User: The target is a 14-3-3 domain-containing protein from rosids: MANFSKERGNCVYVAKLAEQAERYDEMVDAMKKVAKLDVELSVEERNLFSVGYKNVVGSRRASWRILSSIEQKEESKGNELNVKRIRDYRHKVELELKGDYYRYLAEFKAGNEKKEVADQSLKSYQVFDGAYTKTVES
The starting nanobody is: EVQLVESGGGLVQAGGSLRLSCAASGSDLDFLLSRWYRQAPGKQRELVASIFFSGSTEYVDSVKGRFTISRDNAENTLYLQMNSLKPEDTAVYYCWDLVSGDTLSEYWGQGTQVTVSS

Folding the sequences together gives this model.
């Protein structure tokens, strides 16, 4: 238990540093390590995890909105091939987002509910990976 | 700050239909995922249907072809159209939303009773 307390404290501190440095992927990664050490997160830890994920998801939704703006511009120019290319890419971003918030939900769920949302996350990422032909890592 | 209010439940004969509504109050709501759950007497709460921000839907097998989840973003209202109702569908139905704001936050409605008589 002393090792878990020290490791937990280090991870929480790194998450706080990552937040200040605006490195939100690393912030989320640190809080995932904390979640693996304990079944239940403290109020502070849940807030750090939620803030980290809000920023990661927010960045990807911002990307989605940018792609929608680019699509409208290409459509107004009559660039039909580019419109299709943008729609395909935007769909891939939507699949990634779907996977991300199922993964977020899985971090707070337990038992059968956790298994269900984790499977939903995996299925979403598998459809996403099929579009890009990439290997999934656990 | 976000309040979810279900309506449209009631008593209906087997084979009938009901449309559940879940109105969300608040401004600038950014729904990432919306769901209907149900809880039958003596059972655990179970997922019924999901709709994503993109409009993609998923259903539990027992309701596929009979239930339709939809969302009206202009009205901030989630719907569940329930057709060909069976006594097994008797439960309290709950709406649930994942909303992006200062953090990612889950919200639950209070529930609405659906009773299907044989």
């Amino acid at each position: 238990m002393a090792n878990f307390s020290k490791e937990r404290g280090n991870c929480v501190y790194v998450a706080k540093l990552a937040e200040q440095a605006e490195r939100y992927d690393e912030m989320v990664d640190a809080m995932k390590k904390v979640a693996k050490l304990d079944v239940e997160l403290s109020v502070e830890e849940r807030n750090l995890f939620s803030v980290g994920y809000k920023n990661v998801v927010g960045s990807r939704r911002a990307s989605w909105r940018i792609l929608s703006s680019i699509e409208q511009k290409e459509e107004s120019k009559g660039n039909e091939l580019n419109v299709k290319r943008i729609r395909d890419y935007r769909h891939k971003v939507e699949l990634e987002l779907k996977g991300d918030y199922y993964r977020y939900l899985a971090e707070f769920k337990a038992g059968n509910e956790k298994k269900e949302v984790a499977d939903q996350s995996l299925k979403s990422y598998q459809v996403f990976d099929g579009a890009y032909t990439k290997t999934v890592e656990s | 700050e976000v309040q979810l209010v279900e309506s449209g439940g009631g008593l209906v004969q087997a084979g009938g239909s009901l449309r559940l509504s879940c109105a969300a109050s608040g401004s600038d709501l950014d729904f990432l995922l919306s769901r209907w759950y149900r809880q039958a007497p003596g059972k655990q709460r179970e997922l019924v249907a999901s709709i994503f921000f993109s409009g993609s839907t998923e259903y539990v097998d027992s309701v596929k072809g009979r239930f339709t989840i939809s969302r009206d973003n202009a009205e901030n209202t989630l719907y569940l159209q329930m057709n060909s109702l069976k006594p097994e569908d008797t439960a309290v139905y709950y709406c649930w939303d994942l909303v992006s704001g200062d953090t990612l936050s889950e919200y639950w409605g209070q529930g609405t009773q659906v009773t299907v008589s044989s």
Where do they meet?

Reply: On a mostly helical face of the target, where Trp64, Tyr101, Tyr104, Leu105 and Phe108 offer hydrophobic surface among the positively charged Lys54, Arg61 and Lys98. All structures and binding outcomes here are computed, not measured. Numbering is sequential along each chain, not by an antibody scheme.

User: The first trial gives the binder tyrosine in place of Phe52 in CDR2, and in CDR3, phenylalanine in place of Trp96 and methionine in place of Leu104. What happens?

Reply: A predicted gain, making this the parent sequence for further mutations. Met104 keeps leucine's contacts and also reaches target Val57. Tyr52 stays against target Lys98 and Tyr101 but leaves Tyr102, while Phe96 still touches target Leu105. No single mutation can take the credit.

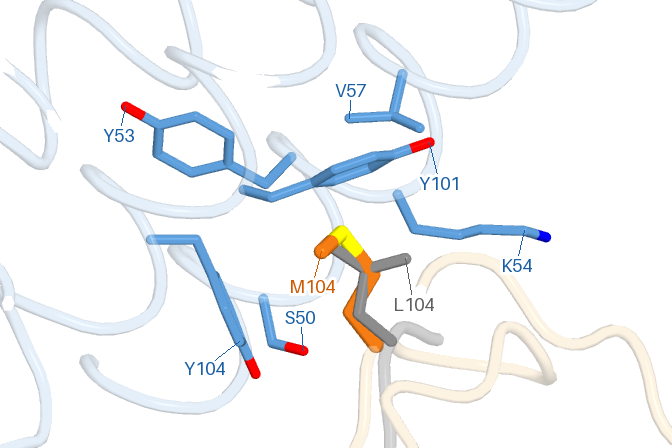
Methionine (orange) in place of Leu104 (gray), near target Tyr53, Lys54, Val57 and Tyr104 (blue). Throughout, dashed lines are the polar contacts of just the one model drawn; the text counts only contacts that most of the models share.

User: What about tyrosine in place of Glu106, in CDR3?

Reply: This is predicted to stabilize the complex and joins the parent sequence. Glutamate only grazes the target. Tyrosine rests against target Leu105, Phe108 and Ala110 and hydrogen-bonds to Phe108's backbone, so a ring seems to suit this nonpolar patch. The pose shifts, costing binder Met104 its hydrogen bond to target Ser50.

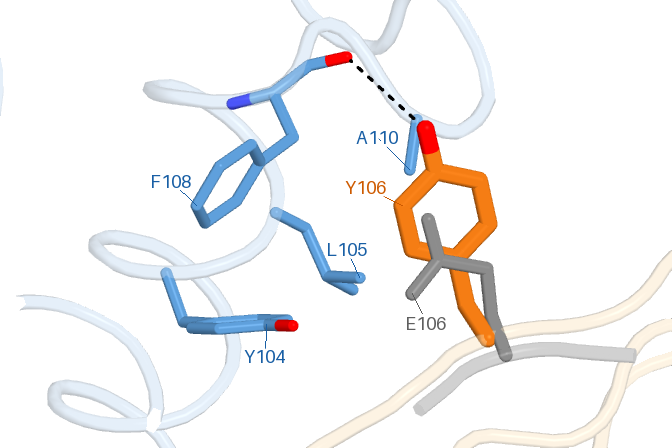
Tyrosine in place of Glu106, near target Leu105, Phe108 and Ala110.

User: Phenylalanine in place of Leu33 in CDR1, methionine in place of Phe53, and valine in place of Gly101?

Reply: A large predicted loss, with no reliable pose. In the parent, Leu33 touches target Tyr101, Phe53 lies against target Arg61, Trp64 and Leu97, and Gly101's backbone hydrogen-bonds to target Lys54. Disturbing any of these could be responsible.

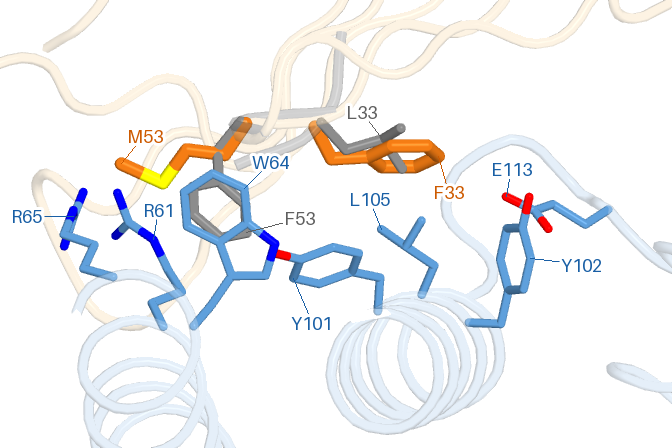
Methionine in place of Phe53 and phenylalanine in place of Leu33, overlaid on the parent's pose near target Trp64 and Tyr101.

User: Phenylalanine in place of Leu32, in CDR1?

Reply: The modelled interaction gets much weaker. The pose shifts, yet both side chains touch target Val57, Arg61 and Tyr101, so the contacts don't explain the loss.

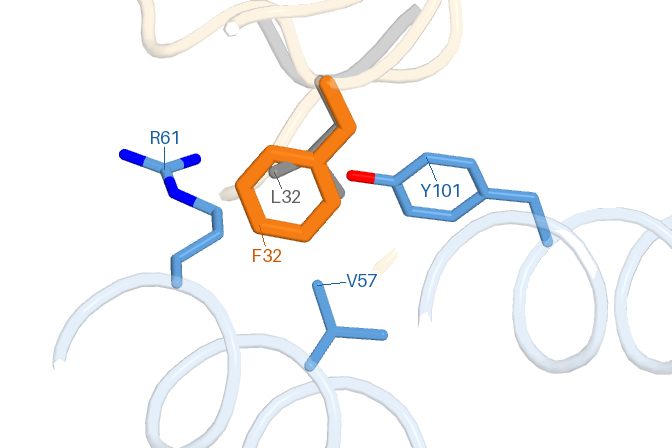
Phenylalanine in place of Leu32, near target Val57, Arg61 and Tyr101.

User: Glutamine in place of Phe53, in CDR2?

Reply: This is predicted to impair binding severely, and the placement becomes uncertain. A polar amide probably cannot replace the ring's hydrophobic contact with target Trp64 and Leu97.

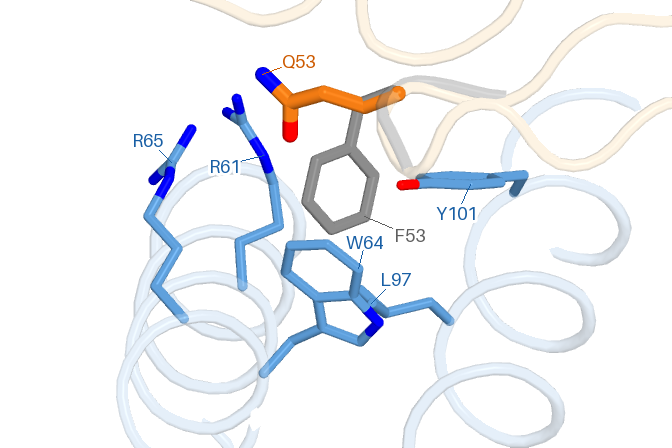
Glutamine in place of Phe53, overlaid on the parent's pose near target Arg61, Trp64 and Leu97.

User: Lysine in place of Asp30, asparagine in place of Leu33, and isoleucine in place of Phe53?

Reply: Together they are predicted to destabilize the complex greatly, leaving no trustworthy pose. Asp30 forms a salt bridge with target Arg61, which lysine would likely repel. However, the binder also loses its ring at 53 and its leucine against target Tyr101, so the cause is unresolved.

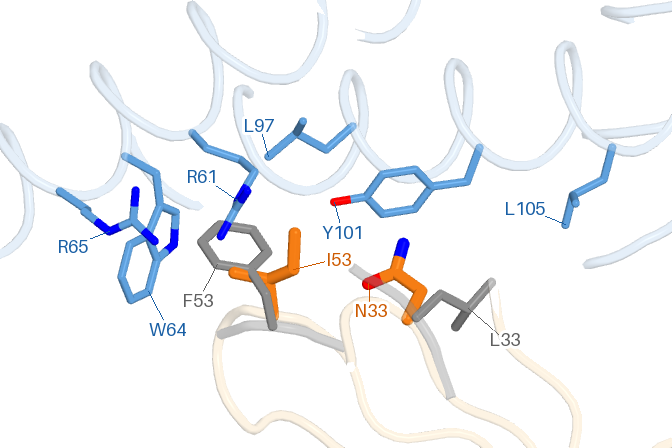
Isoleucine in place of Phe53 and asparagine in place of Leu33, overlaid on the parent's pose near target Trp64 and Tyr101.

User: Phenylalanine in place of Met104?

Reply: The modelled interaction gets weaker. The ring keeps methionine's contacts with target Tyr53, Lys54, Val57 and Tyr104, and the backbone even regains the bond to target Ser50. That doesn't account for a loss, though the shifted pose may mean a rigid ring fits less easily.

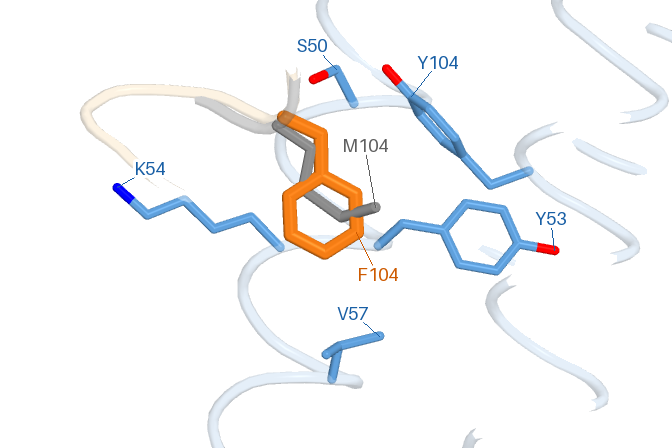
Phenylalanine in place of Met104, with the parent overlaid on the new pose, near target Tyr53, Val57 and Tyr104.

User: Tryptophan in place of Phe53?

Reply: A predicted loss. Tryptophan retains target Arg61, Trp64 and Leu97 and adds packing and a hydrogen bond with target Tyr101, but the pose moves. Perhaps the extra bulk costs more than those contacts return.

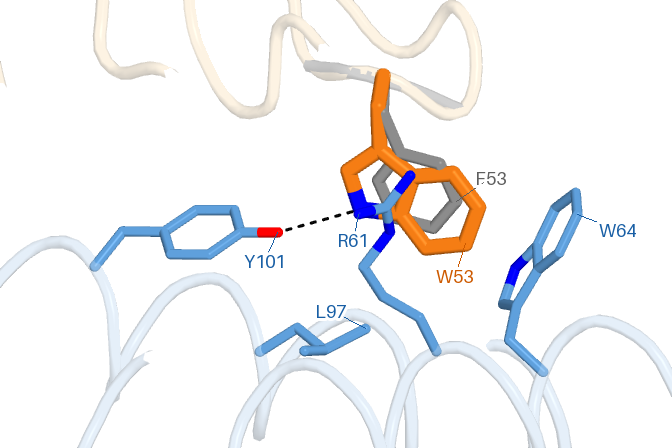
Tryptophan in place of Phe53, with the parent overlaid on the new pose, near target Trp64 and Tyr101.

User: Within CDR2, aspartate in place of Tyr52, tyrosine in place of Phe53, and methionine in place of Glu58?

Reply: Predicted binding suffers badly, and no dependable pose emerges. The binder gives up Tyr52's ring against target Lys98 and Tyr101, and Glu58's salt bridge to that lysine. The hydroxyl added at 53 cannot be judged separately.

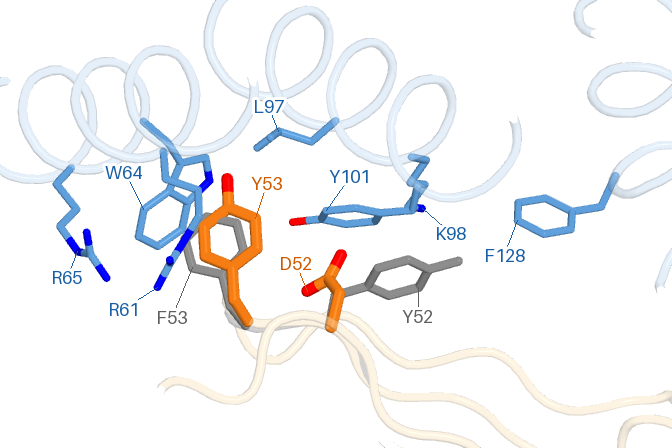
Tyrosine in place of Phe53 and aspartate in place of Tyr52, overlaid on the parent's pose near target Trp64, Lys98 and Tyr101.

User: Histidine in place of Phe53, glycine in place of Phe96, and serine in place of Gly101?

Reply: The predicted loss is large and the pose unresolved. Histidine brings a more polar ring to position 53, glycine removes the side chain touching target Leu105 and Ala110, and serine may disturb the backbone bonded to target Lys54. Their effects are entangled.

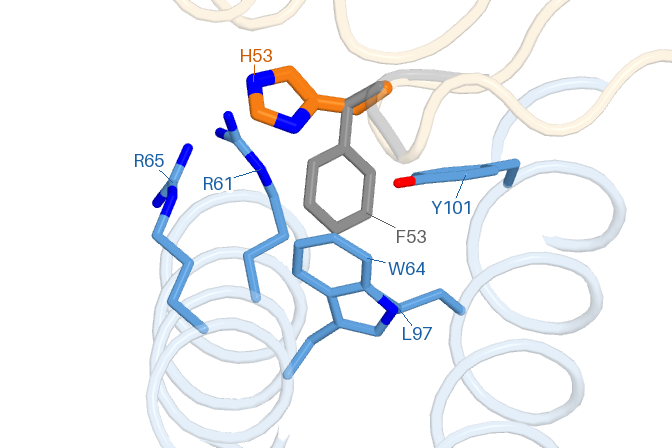
Histidine in place of Phe53, overlaid on the parent's pose near target Arg61, Trp64 and Leu97.

User: Lysine in place of Phe53?

Reply: This is predicted to destabilize the complex severely, with no clear placement. Losing the ring against target Trp64 and Leu97 probably matters, and a positive charge beside target Arg61 may add repulsion.

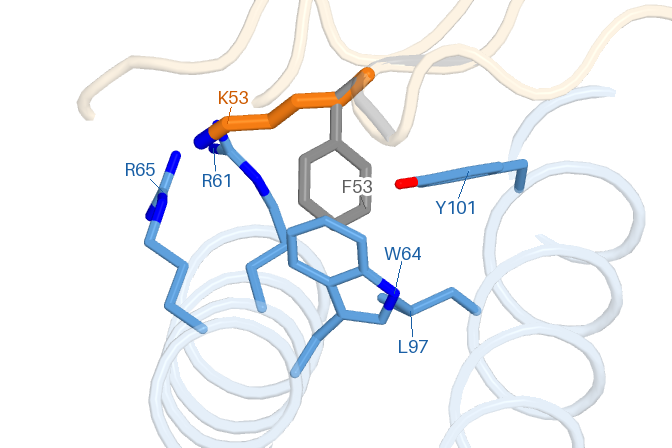
Lysine in place of Phe53, overlaid on the parent's pose near target Arg61, Trp64 and Leu97.

User: Leucine in place of Tyr52, aspartate in place of Thr103, and glutamate in place of Tyr106?

Reply: The modelled interaction gets far weaker, and its geometry is uncertain. Restoring glutamate undoes the earlier gain beside target Phe108. Yet the binder also loses the ring against target Lys98 and Tyr101 and puts a charge where Thr103 touches target Ser50, and either may contribute.

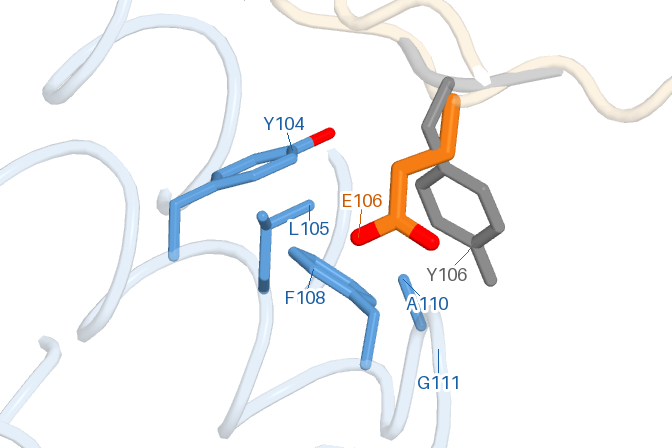
Glutamate in place of Tyr106, overlaid on the parent's pose near target Leu105, Phe108 and Ala110.

User: Methionine in place of Phe53, serine in place of Thr103, and aspartate in place of Tyr106?

Reply: A large predicted loss, without a credible pose. Two binder rings disappear, one against target Trp64 and one against target Phe108. That plausibly matters more than trimming the threonine beside target Ser50, though the trial cannot separate them.

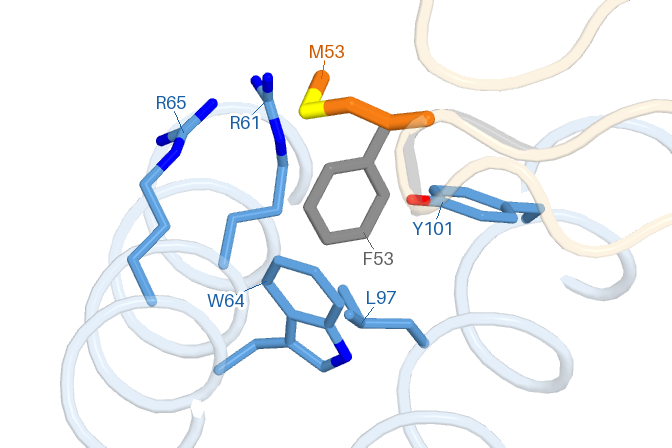
Methionine in place of Phe53, overlaid on the parent's pose near target Arg61, Trp64 and Leu97.

User: Tryptophan in place of Met104?

Reply: It is predicted to impair binding greatly. Position 104 trades target Tyr53 for Tyr101 as the pose shifts. Binder Leu32 loses target Val57, and binder Leu98 loses target Tyr101, despite new hydrogen bonds elsewhere. With phenylalanine's smaller loss, this suggests growing bulk unsettles the fit.

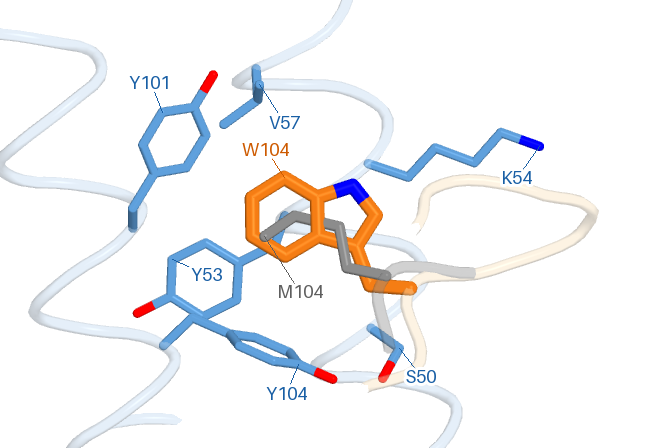
Tryptophan in place of Met104, near target Tyr53, Val57, Tyr101 and Tyr104.

User: Glycine in place of Leu33, leucine in place of Phe96, and leucine in place of Gly101?

Reply: The modelled interaction gets weaker, in a different pose. Binder Leu101 swaps glycine's hydrogen bond to target Lys54 for one to Ser50, and nestles among target Tyr53, Lys54, Val57, Tyr104 and Phe108. But positions 33 and 96 now only brush their partners, target Tyr101 and Leu105, which may outweigh the new packing.

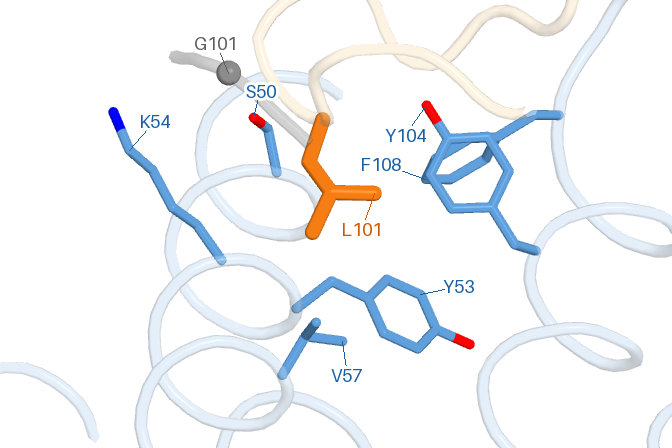
Leucine in place of Gly101, with the parent overlaid on the new pose, near target Tyr53, Lys54 and Tyr104.

User: Phenylalanine in place of Ser54, in CDR2?

Reply: Predicted binding is essentially unchanged, so the parent sequence stays. Serine touches target Trp64, and the ring also reaches target Glu94, Leu97 and Lys98. The pose shifts, and binder Ser56 gains a hydrogen bond to that lysine. The added contacts bring no evident benefit.

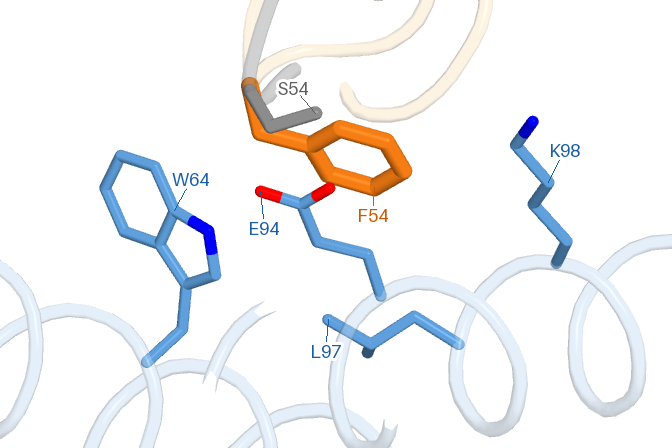
Phenylalanine in place of Ser54, near target Trp64, Glu94, Leu97 and Lys98.

User: Aspartate in place of Leu33?

Reply: A steep predicted loss, with no reliable pose. Leucine rests on target Tyr101, and a short, charged side chain probably sacrifices that hydrophobic contact while being costly to bury.

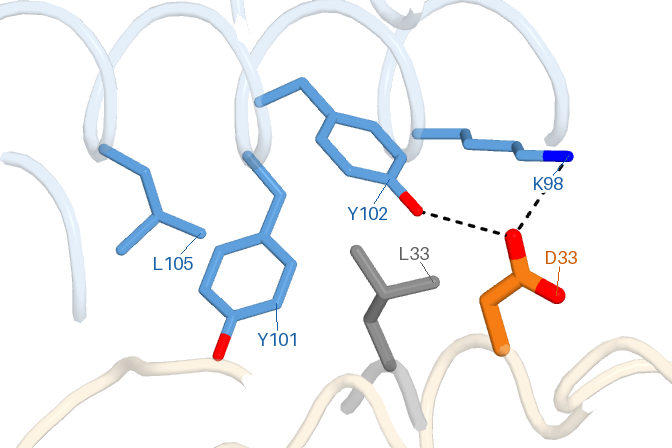
Aspartate in place of Leu33, near target Tyr101, Tyr102 and Leu105.

User: Aspartate in place of Leu32?

Reply: This is predicted to improve binding and is carried forward. Leucine simply lies against target Val57, Arg61 and Tyr101. Aspartate gives up Val57 but forms a salt bridge with Arg61 and hydrogen-bonds to Tyr101, likely a better match for their polar ends. As the pose shifts, binder Leu98 gains target Leu105, and binder Met104 gains target Tyr101.

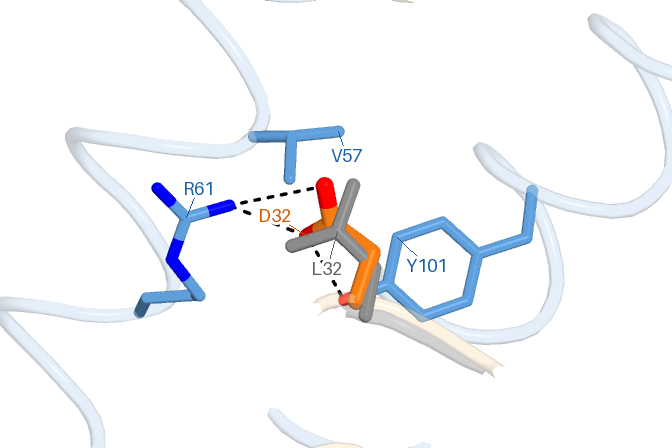
Aspartate in place of Leu32, near target Val57, Arg61 and Tyr101.

User: Which design comes out best?

Reply: The one with Asp32, Tyr52, Phe96, Met104 and Tyr106, a large predicted gain over the start with a confidently modelled interface: EVQLVESGGGLVQAGGSLRLSCAASGSDLDFDLSRWYRQAPGKQRELVASIYFSGSTEYVDSVKGRFTISRDNAENTLYLQMNSLKPEDTAVYYCFDLVSGDTMSYYWGQGTQVTVSS

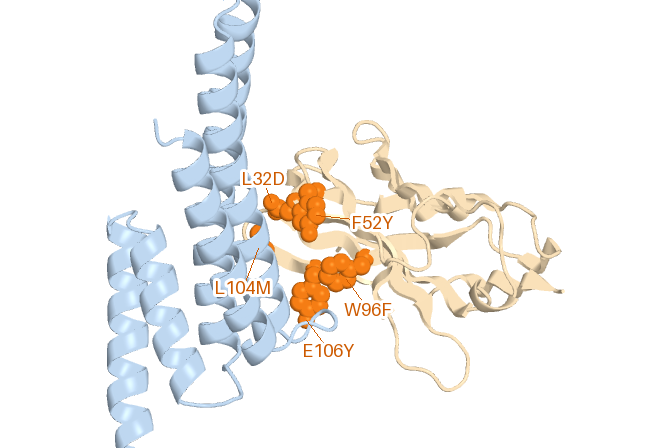
The final complex, with the target pale blue, the binder pale orange and the changed side chains as orange spheres.

User: What does this target want from a binder?

Reply: The predictions favor hydrophobic contacts supported by well-placed acids. On the binder, that means phenylalanine at 53 against target Trp64 and Leu97, leucine at 33 against target Tyr101, flexible methionine at 104 near target Val57 and Tyr104, and tyrosine at 106 beside target Phe108. Aspartate at 32 joins Asp30 in pairing with target Arg61. Binder Glu58's salt bridge to target Lys98 and the rings at 52 and 96 also belong to the modelled interface, though none is tested alone.

The predictions disfavor glutamine, lysine or tryptophan at 53, aspartate at 33, phenylalanine at 32, and aromatic bulk at 104. Extra contacts alone do not ensure a predicted gain, and the aspartate that suits position 32 is costly just one residue along.